The binder, a 115-residue nanobody, covered a surface of helices and a short connecting loop on a sigma factor-like helix-turn-helix DNA-binding protein from Lentzea. One side of this surface was largely hydrophobic and aromatic, while the other offered exposed backbone and polar side chains.

Target sequence: MTTRGTRTPGAGLVADALSALEPEHRVVVVRAFYGGESVTELSAALGLSRAVVKFRLHLGLHAFRKALQENGVMES

Starting nanobody: EVQLVESGGGLVQTGDSLRLSCAASGSDDEFFQMAWFRQAPGKQRELVARVNVLEPPEYADFAKVRFTISRDTAKQTVYLQMSSLRPEDTAVYYCAVLRSGKYYWGQGTQVTVSS

Computed backbone of the complex, before any changes:
């Protein structure tokens, strides 16, 4: 993805987007993308199969991107 | 064990372009944040560009116009396209990935830009 000219979201926009996620999706998104935990580590820590962790990451990513776009690109 | 292999460095002239590549391996799990840093002689290592799946890429001020970071998720590979190179871009360029709260670093690839 070409990123020249694309603005980095402000801290408030990221926090708002994270708050929009369902709790079970938010926990995996935060720990994976900001904590660097792998799917395997999250599976063990949360007592979930790797497939469930991947699914929650997928859904969380889509919800996060949607919330970010609504706040940062078109709606702010 | 996480392993990073950088390539694409070399000796070039002012105004040239280079494309750096970094392949991450040693884990069955995806790396969600990847970055390029650089370190010139006598200077501190500094961020060049960072990418993850959540946010638009972040660039240092010196890189915003001339450099582009991109990634190939299927290959767990990150690229740095460098254009309009200048002597001050001379440095060892390091690939980095985030795992378990720590950055893991590659061996670095030397980029040397002669005037």
């Amino acid at each position: 993805m070409t990123t020249r000219g694309t603005r980095t979201p402000g801290a408030g926009l990221v926090a708002d987007a994270l708050s929009a996620l369902e709790p079970e999706h938010r926990v995996v998104v935060v720990r994976a993308f900001y904590g660097g935990e792998s799917v395997t580590e999250l599976s063990a820590a949360l007592g979930l199969s790797r497939a469930v962790v991947k699914f929650r990451l997928h859904l969380g990513l889509h919800a996060f991107r949607k919330a970010l776009q609504e706040n940062g690109v078109m709606e702010s | 064990e996480v392993q990073l292999v950088e390539s694409g460095g070399g000796l070039v002239q002012t105004g040239d372009s280079l494309r750096l590549s970094c392949a991450a391996s040693g884990s069955d799990d995806e790396f969600f944040q990847m970055a390029w840093f650089r370190q010139a002689p006598g200077k501190q290592r500094e961020l060049v560009a960072r990418v993850n799946v959540l946010e638009p890429p972040e660039y240092a001020d010196f890189a915003k116009v001339r450099f582009t970071i991109s990634r190939d998720t299927a290959k767990q590979t990150v690229y740095l396209q460098m254009s309009s190179l200048r002597p001050e871009d001379t440095a060892v360029y390091y690939c980095a990935v985030l795992r378990s709260g720590k950055y893991y670093w590659g061996q670095g690839t030397q980029v040397t830009v002669s005037s």

Residues are numbered sequentially along each chain, without an antibody numbering scheme. At the start, the binder's CDR1 reached target residues A32, F33, S38 to T40 and R50. CDR2 lay against the hydrophobic patch around target F33, Y34, L61 and F64, and CDR3 ran along the target loop at G35 and G36. All structures and mutational effects were inferred from computed models, and none was measured.

## Step 1: L54R and L98F

With L54R and L98F, the binder's predicted affinity fell. Binder L54 had packed against target V29, F33, Y34 and F64, and binder L98 against target G35 and G36. The variant could not be placed reliably, so its contacts were unknown. A charge in a hydrophobic patch and a rigid ring against the loop were both plausible liabilities.

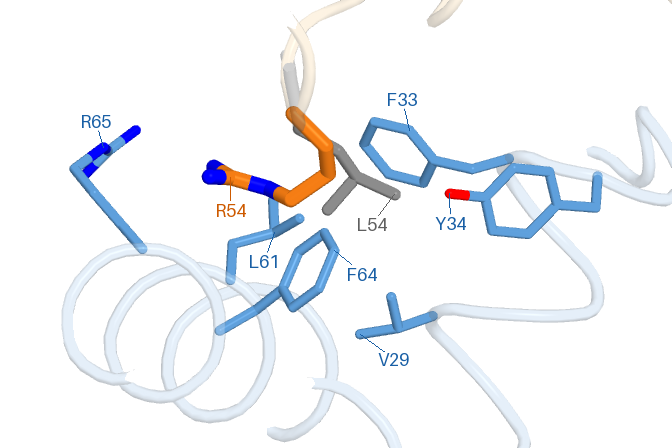
L54R near target V29, F33, Y34 and F64, with the old side chain gray, the new one orange and target residues blue. Only one of the repeated predictions is pictured each time, with dashes for its possible hydrogen bonds; the text follows the consensus of the predictions, so the two can differ.

## Step 2: F32Q

The predicted affinity of the F32Q variant came out far behind that of the current lead, still the starting design. Binder F32 had rested on target A32 and F33, and with glutamine there the model found no dependable arrangement. A polar amide was probably a poor substitute for a ring that covered nonpolar surface.

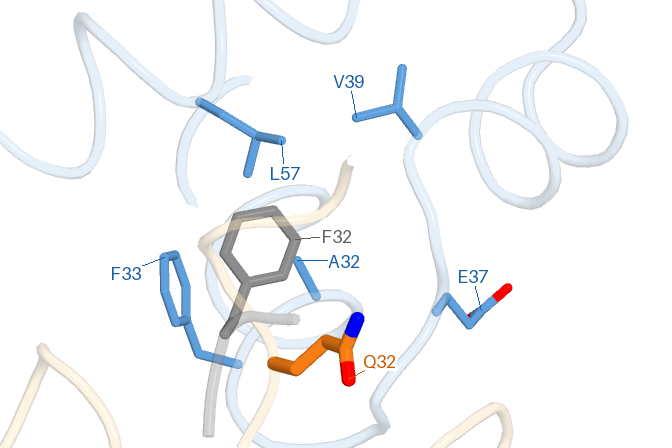
F32Q near target A32, F33, V39 and L57.

## Step 3: L54Y and L98A

Compared with the current lead, the L54Y/L98A variant was predicted to bind far more weakly. Its position on the target was uncertain. Tyrosine may have been too bulky for the leucine's place beside target F33 and F64, or alanine too short to cover target G35 and G36. The two effects could not be separated.

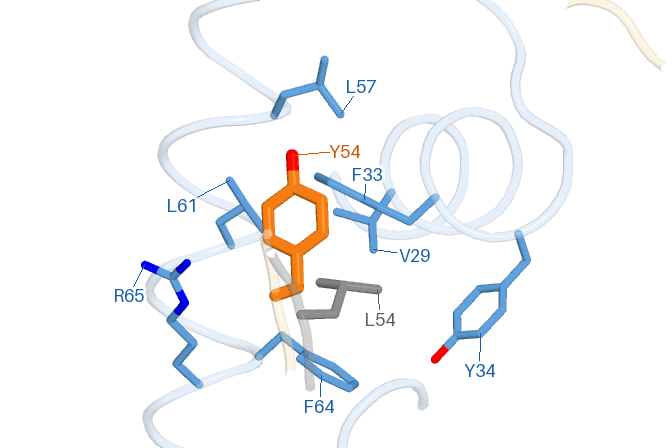
L54Y, laid onto the earlier design's pose, near target F33, Y34 and F64.

## Step 4: P56E

When the binder carried P56E, its predicted affinity held about steady. The proline had touched target P9, whereas the glutamate found no consistent partner. That contact with the target's N-terminal stretch apparently contributed little, and the current lead was retained.

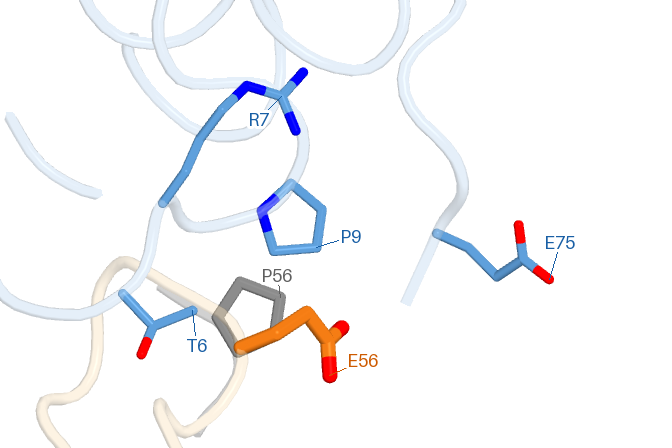
P56E near target T6, R7, P9 and E75.

## Step 5: Q33R and L54R

The Q33R/L54R variant fell far behind the current lead in computed affinity. Binder Q33 had only grazed target F33, while binder L54 had sat among hydrophobic side chains. As in step 1, no reliable complex emerged. The shared L54R was a likely cause, since burying a charge is costly, but it was never tested alone.

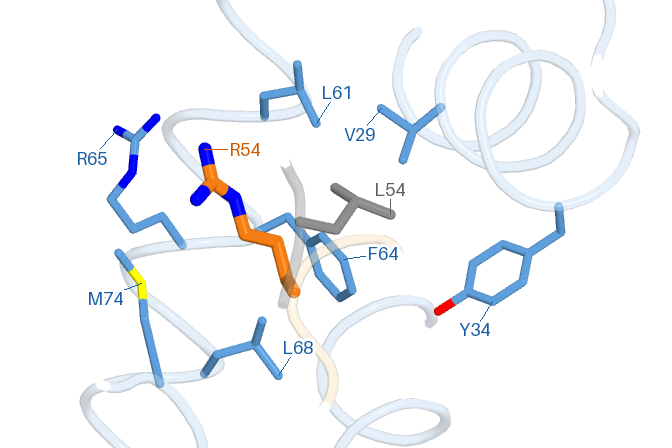
L54R near target V29, Y34, F64 and R65.

## Step 6: G101R

Against the current lead, the G101R variant was predicted to bind more tightly. Binder residue 101 kept its backbone-to-backbone hydrogen bond with target G35, and the new side chain also packed against that glycine. Elsewhere, binder Q33 gained a hydrogen bond to the backbone of target F33. The arginine probably added buried surface and steadied CDR3, as it is less flexible in the backbone than glycine. G101R was carried forward.

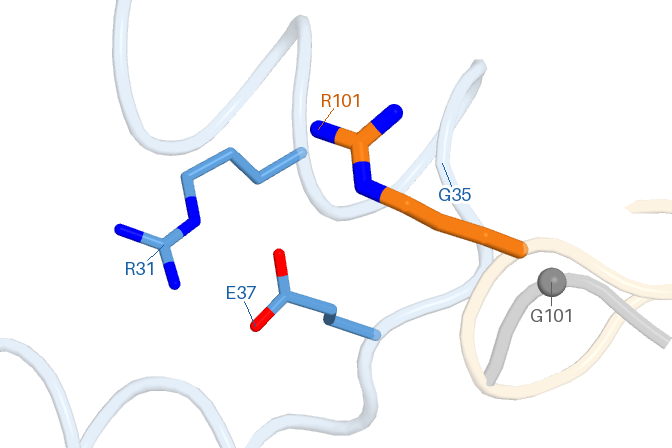
G101R near target R31, G35 and E37.

## Step 7: L98Y and R99I

Introducing L98Y and R99I lowered the predicted affinity. Binder Y98 touched target G36 but no longer G35. Binder I99 still packed on target S38 but lacked the arginine's hydrogen bond to the G36 backbone. The nanobody shifted, and its D29 lost contact with target S38 and a hydrogen bond to the T40 backbone. New packing of binder N52 on target F33, and of binder R101 on target E37, apparently did not compensate.

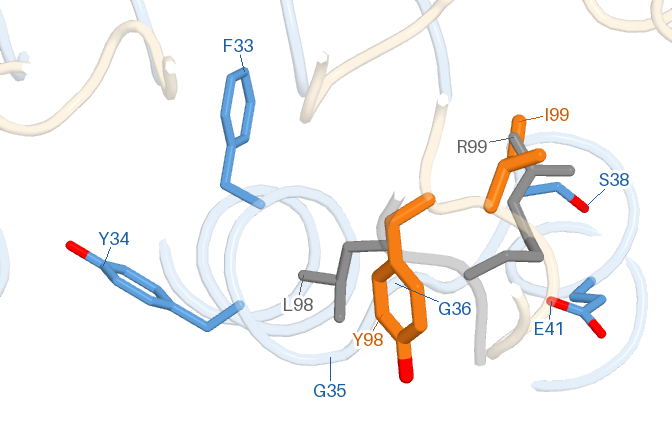
R99I and L98Y near target G35, G36 and S38.

## Step 8: D29Y and R99K

The modelled affinity of the D29Y/R99K variant trailed the current lead by a wide margin. Binder D29 had hydrogen-bonded to target S38 and T40 and formed a salt bridge with target R50, while binder R99 had bonded to the target G36 backbone. The variant had no well-defined placement. Tyrosine could not have supplied the salt bridge, which made it the likelier cause, although the lysine may have contributed.

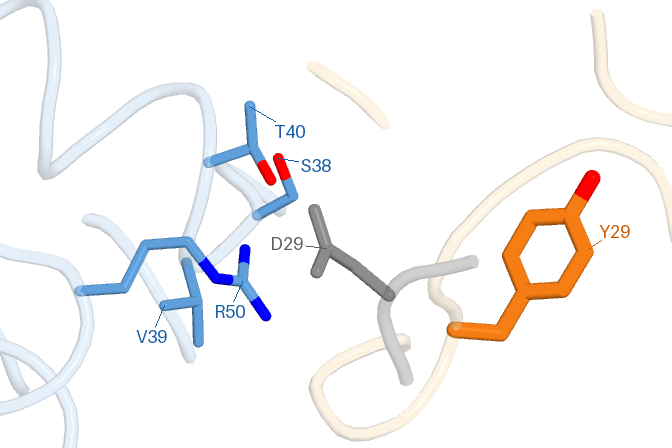
D29Y, laid onto the earlier design's pose, near target S38, V39, T40 and R50.

## Step 9: S100Y

Relative to the current lead, the S100Y variant was expected to bind more weakly. The backbone hydrogen bond to target G36 survived, but the serine's bond to target E41 gave way to packing against target E37. Binder R99 gained a salt bridge with target E41 and left target S38. The exchange suggested that a small hydroxyl suited this acidic spot better than a large ring.

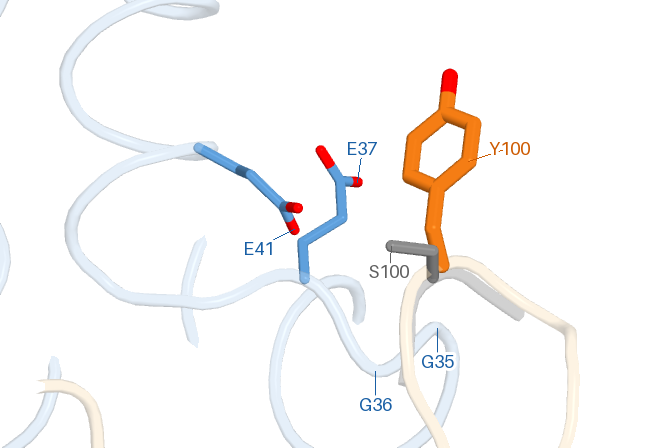
S100Y near target G36, E37 and E41.

## Step 10: S100F and R101L

With S100F and R101L, predicted affinity dropped sharply. Binder S100 and R101 had paired their backbones with target G36 and G35, respectively, and the variant could not be positioned with confidence. Phenylalanine had no hydroxyl for target E41, and both new side chains were hydrophobic beside a polar loop. Either could have been responsible.

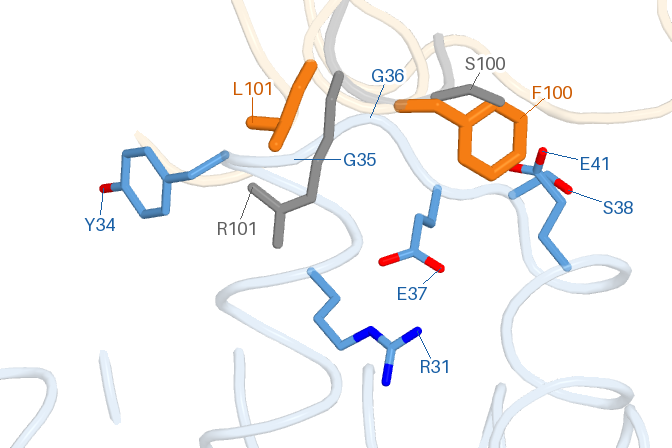
S100F and R101L, laid onto the earlier design's pose, near target G35, G36, E37 and E41.

## Step 11: Q33L and S100L

The computed affinity of the Q33L/S100L variant came out far below that of the current lead. Binder Q33 had bonded to the backbone of target F33, and binder S100 to target E41. Leucine side chains can make neither hydrogen bond, which may explain why the model settled on no clear complex.

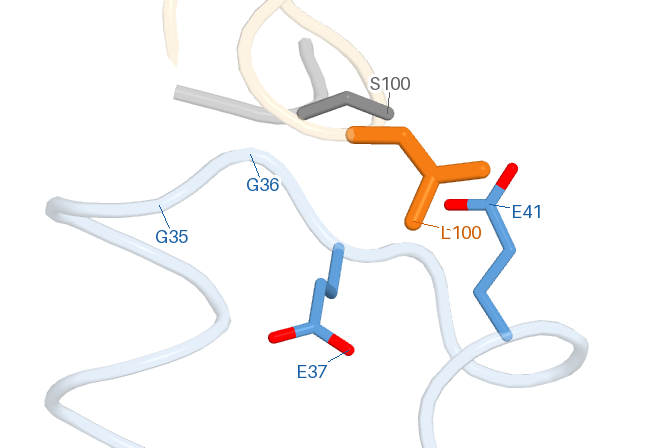
S100L near target G36, E37 and E41.

## Step 12: F32Q

Set against the current lead, which now carried G101R, the F32Q variant was predicted to bind far more weakly. Removing the ring from target A32 and F33 again left the binder's position unresolved. The gain in CDR3 had apparently not made this hydrophobic contact dispensable.

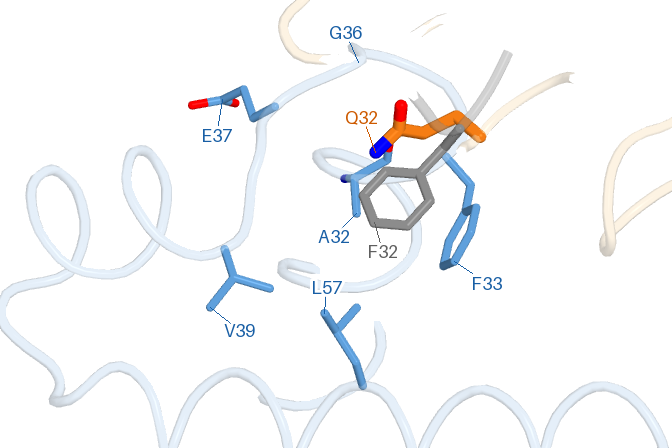
F32Q beside target A32, F33, V39 and L57.

## Step 13: Y59K

When the binder carried Y59K, its expected affinity was essentially unchanged. Neither side chain made a lasting contact with the target, consistent with a position outside the interface. The mutation was not kept.

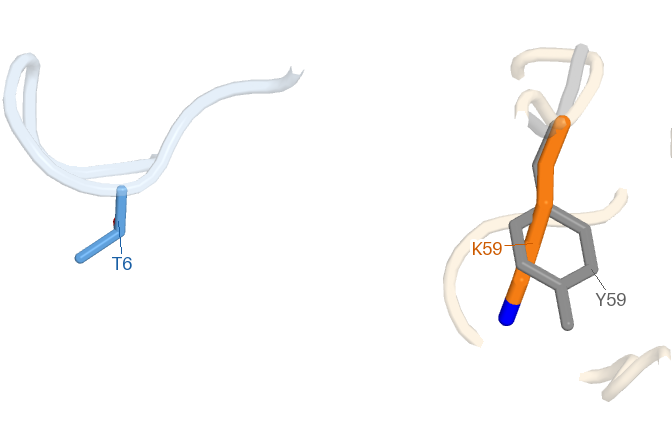
Y59K near target T6.

## Step 14: N52V

The N52V variant came out ahead of the current lead in predicted affinity. The asparagine had only brushed target F33 and Y34, whereas valine packed against both, probably because a compact nonpolar side chain better matched their rings. Binder L54 gained contact with target R65, and binder E55 with target V14. Binder D29 traded its hydrogen bonds to target S38 and T40 for one to the V39 backbone. N52V joined G101R in the current lead.

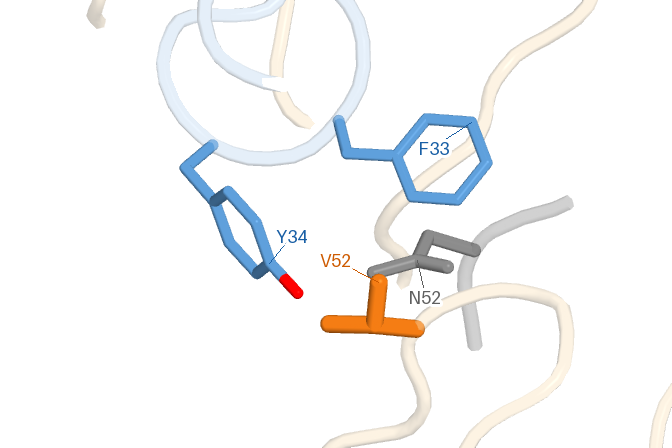
N52V near target F33 and Y34.

## Step 15: L54F

Compared with the current lead, the L54F variant was modelled as a far weaker binder. The leucine had by then packed on target F33, F64, R65 and M74. Phenylalanine kept the last two and reached target L61, but lost both aromatic partners, and binder E55 lost target V14. Hydrophobicity alone thus seemed insufficient, and the leucine's size and shape probably mattered.

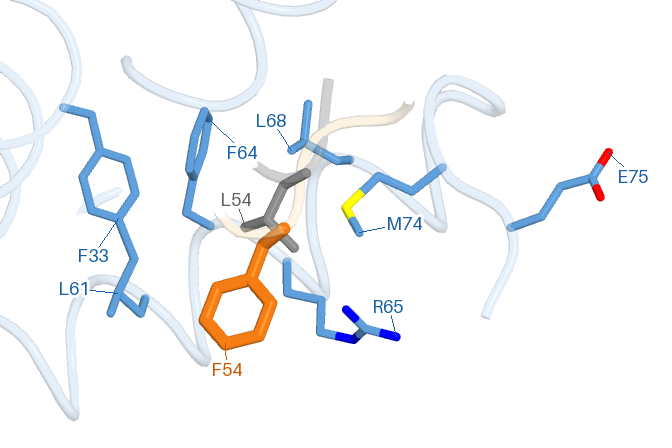
L54F near target F33, L61, F64, R65 and M74.

## Step 16: V53G and P56V

With V53G and P56V, predicted affinity rose. Binder V53 had packed on target F33, whereas glycine only skimmed F33 and L61. Binder V56 packed on target F64 and M74, replacing the proline's contact with target V73. The nanobody shifted: its D29 regained hydrogen bonds to target S38 and T40 while leaving V39, and its V52 lost target F33. A more flexible CDR2 may have let the new valine reach the hydrophobic patch, but neither mutation was tested alone. Both were kept.

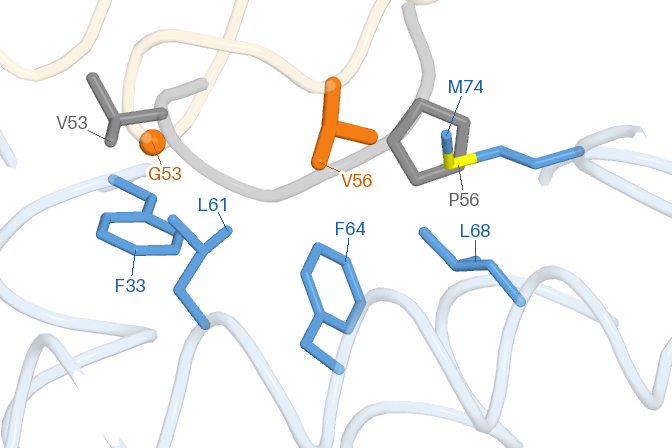
P56V and V53G, with the old binder laid onto the new pose, near target F33, L61, F64 and M74.

## Final design and target preferences

The best design combined N52V, V53G, P56V and G101R. It was predicted to bind far more tightly than the starting nanobody, with a confidently modelled interface.

Final sequence: EVQLVESGGGLVQTGDSLRLSCAASGSDDEFFQMAWFRQAPGKQRELVARVVGLEVPEYADFAKVRFTISRDTAKQTVYLQMSSLRPEDTAVYYCAVLRSRKYYWGQGTQVTVSS

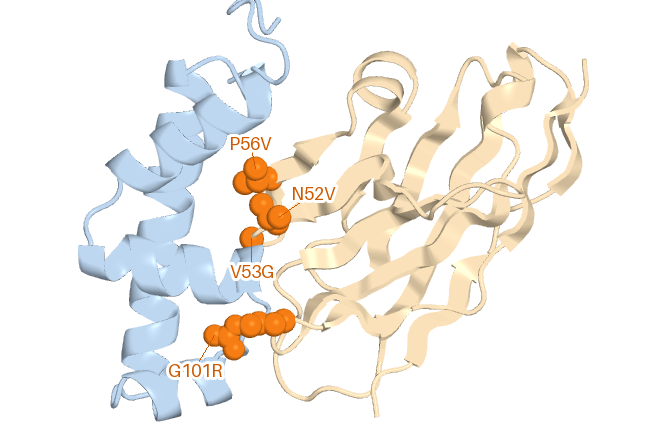
The final complex, with the target pale blue, the binder pale orange and side chains that differ from the start as orange spheres.

In CDR1, the predictions favored an aromatic ring at binder position 32, which finally covered target A32, F33, V39 and L57. The best design also retained D29, whose carboxylate engaged target S38, T40 and R50, and Q33, which bonded to the target F33 backbone.

In CDR2, they favored compact nonpolar side chains: V52 against target Y34 and, together with G53, V56 against target F64 and M74. Binder R50 and E58 also contacted target Y34, and binder E55 lay on target L61 and R65. Leucine remained preferred at binder position 54, although it was no longer among the final contacts.

In CDR3, they favored backbone pairing with target G35 and G36, flanked by binder L98 and R99, with a small hydroxyl at position 100 for target E41. Binder R101 ultimately formed a salt bridge with target E37, despite lying near the like-charged target R31.

The predictions argued against glutamine at binder position 32, aromatic or positively charged residues at 54, and bulky hydrophobic residues at 100. That evidence was clearest for F32Q, L54F and S100Y, each of which was tested alone.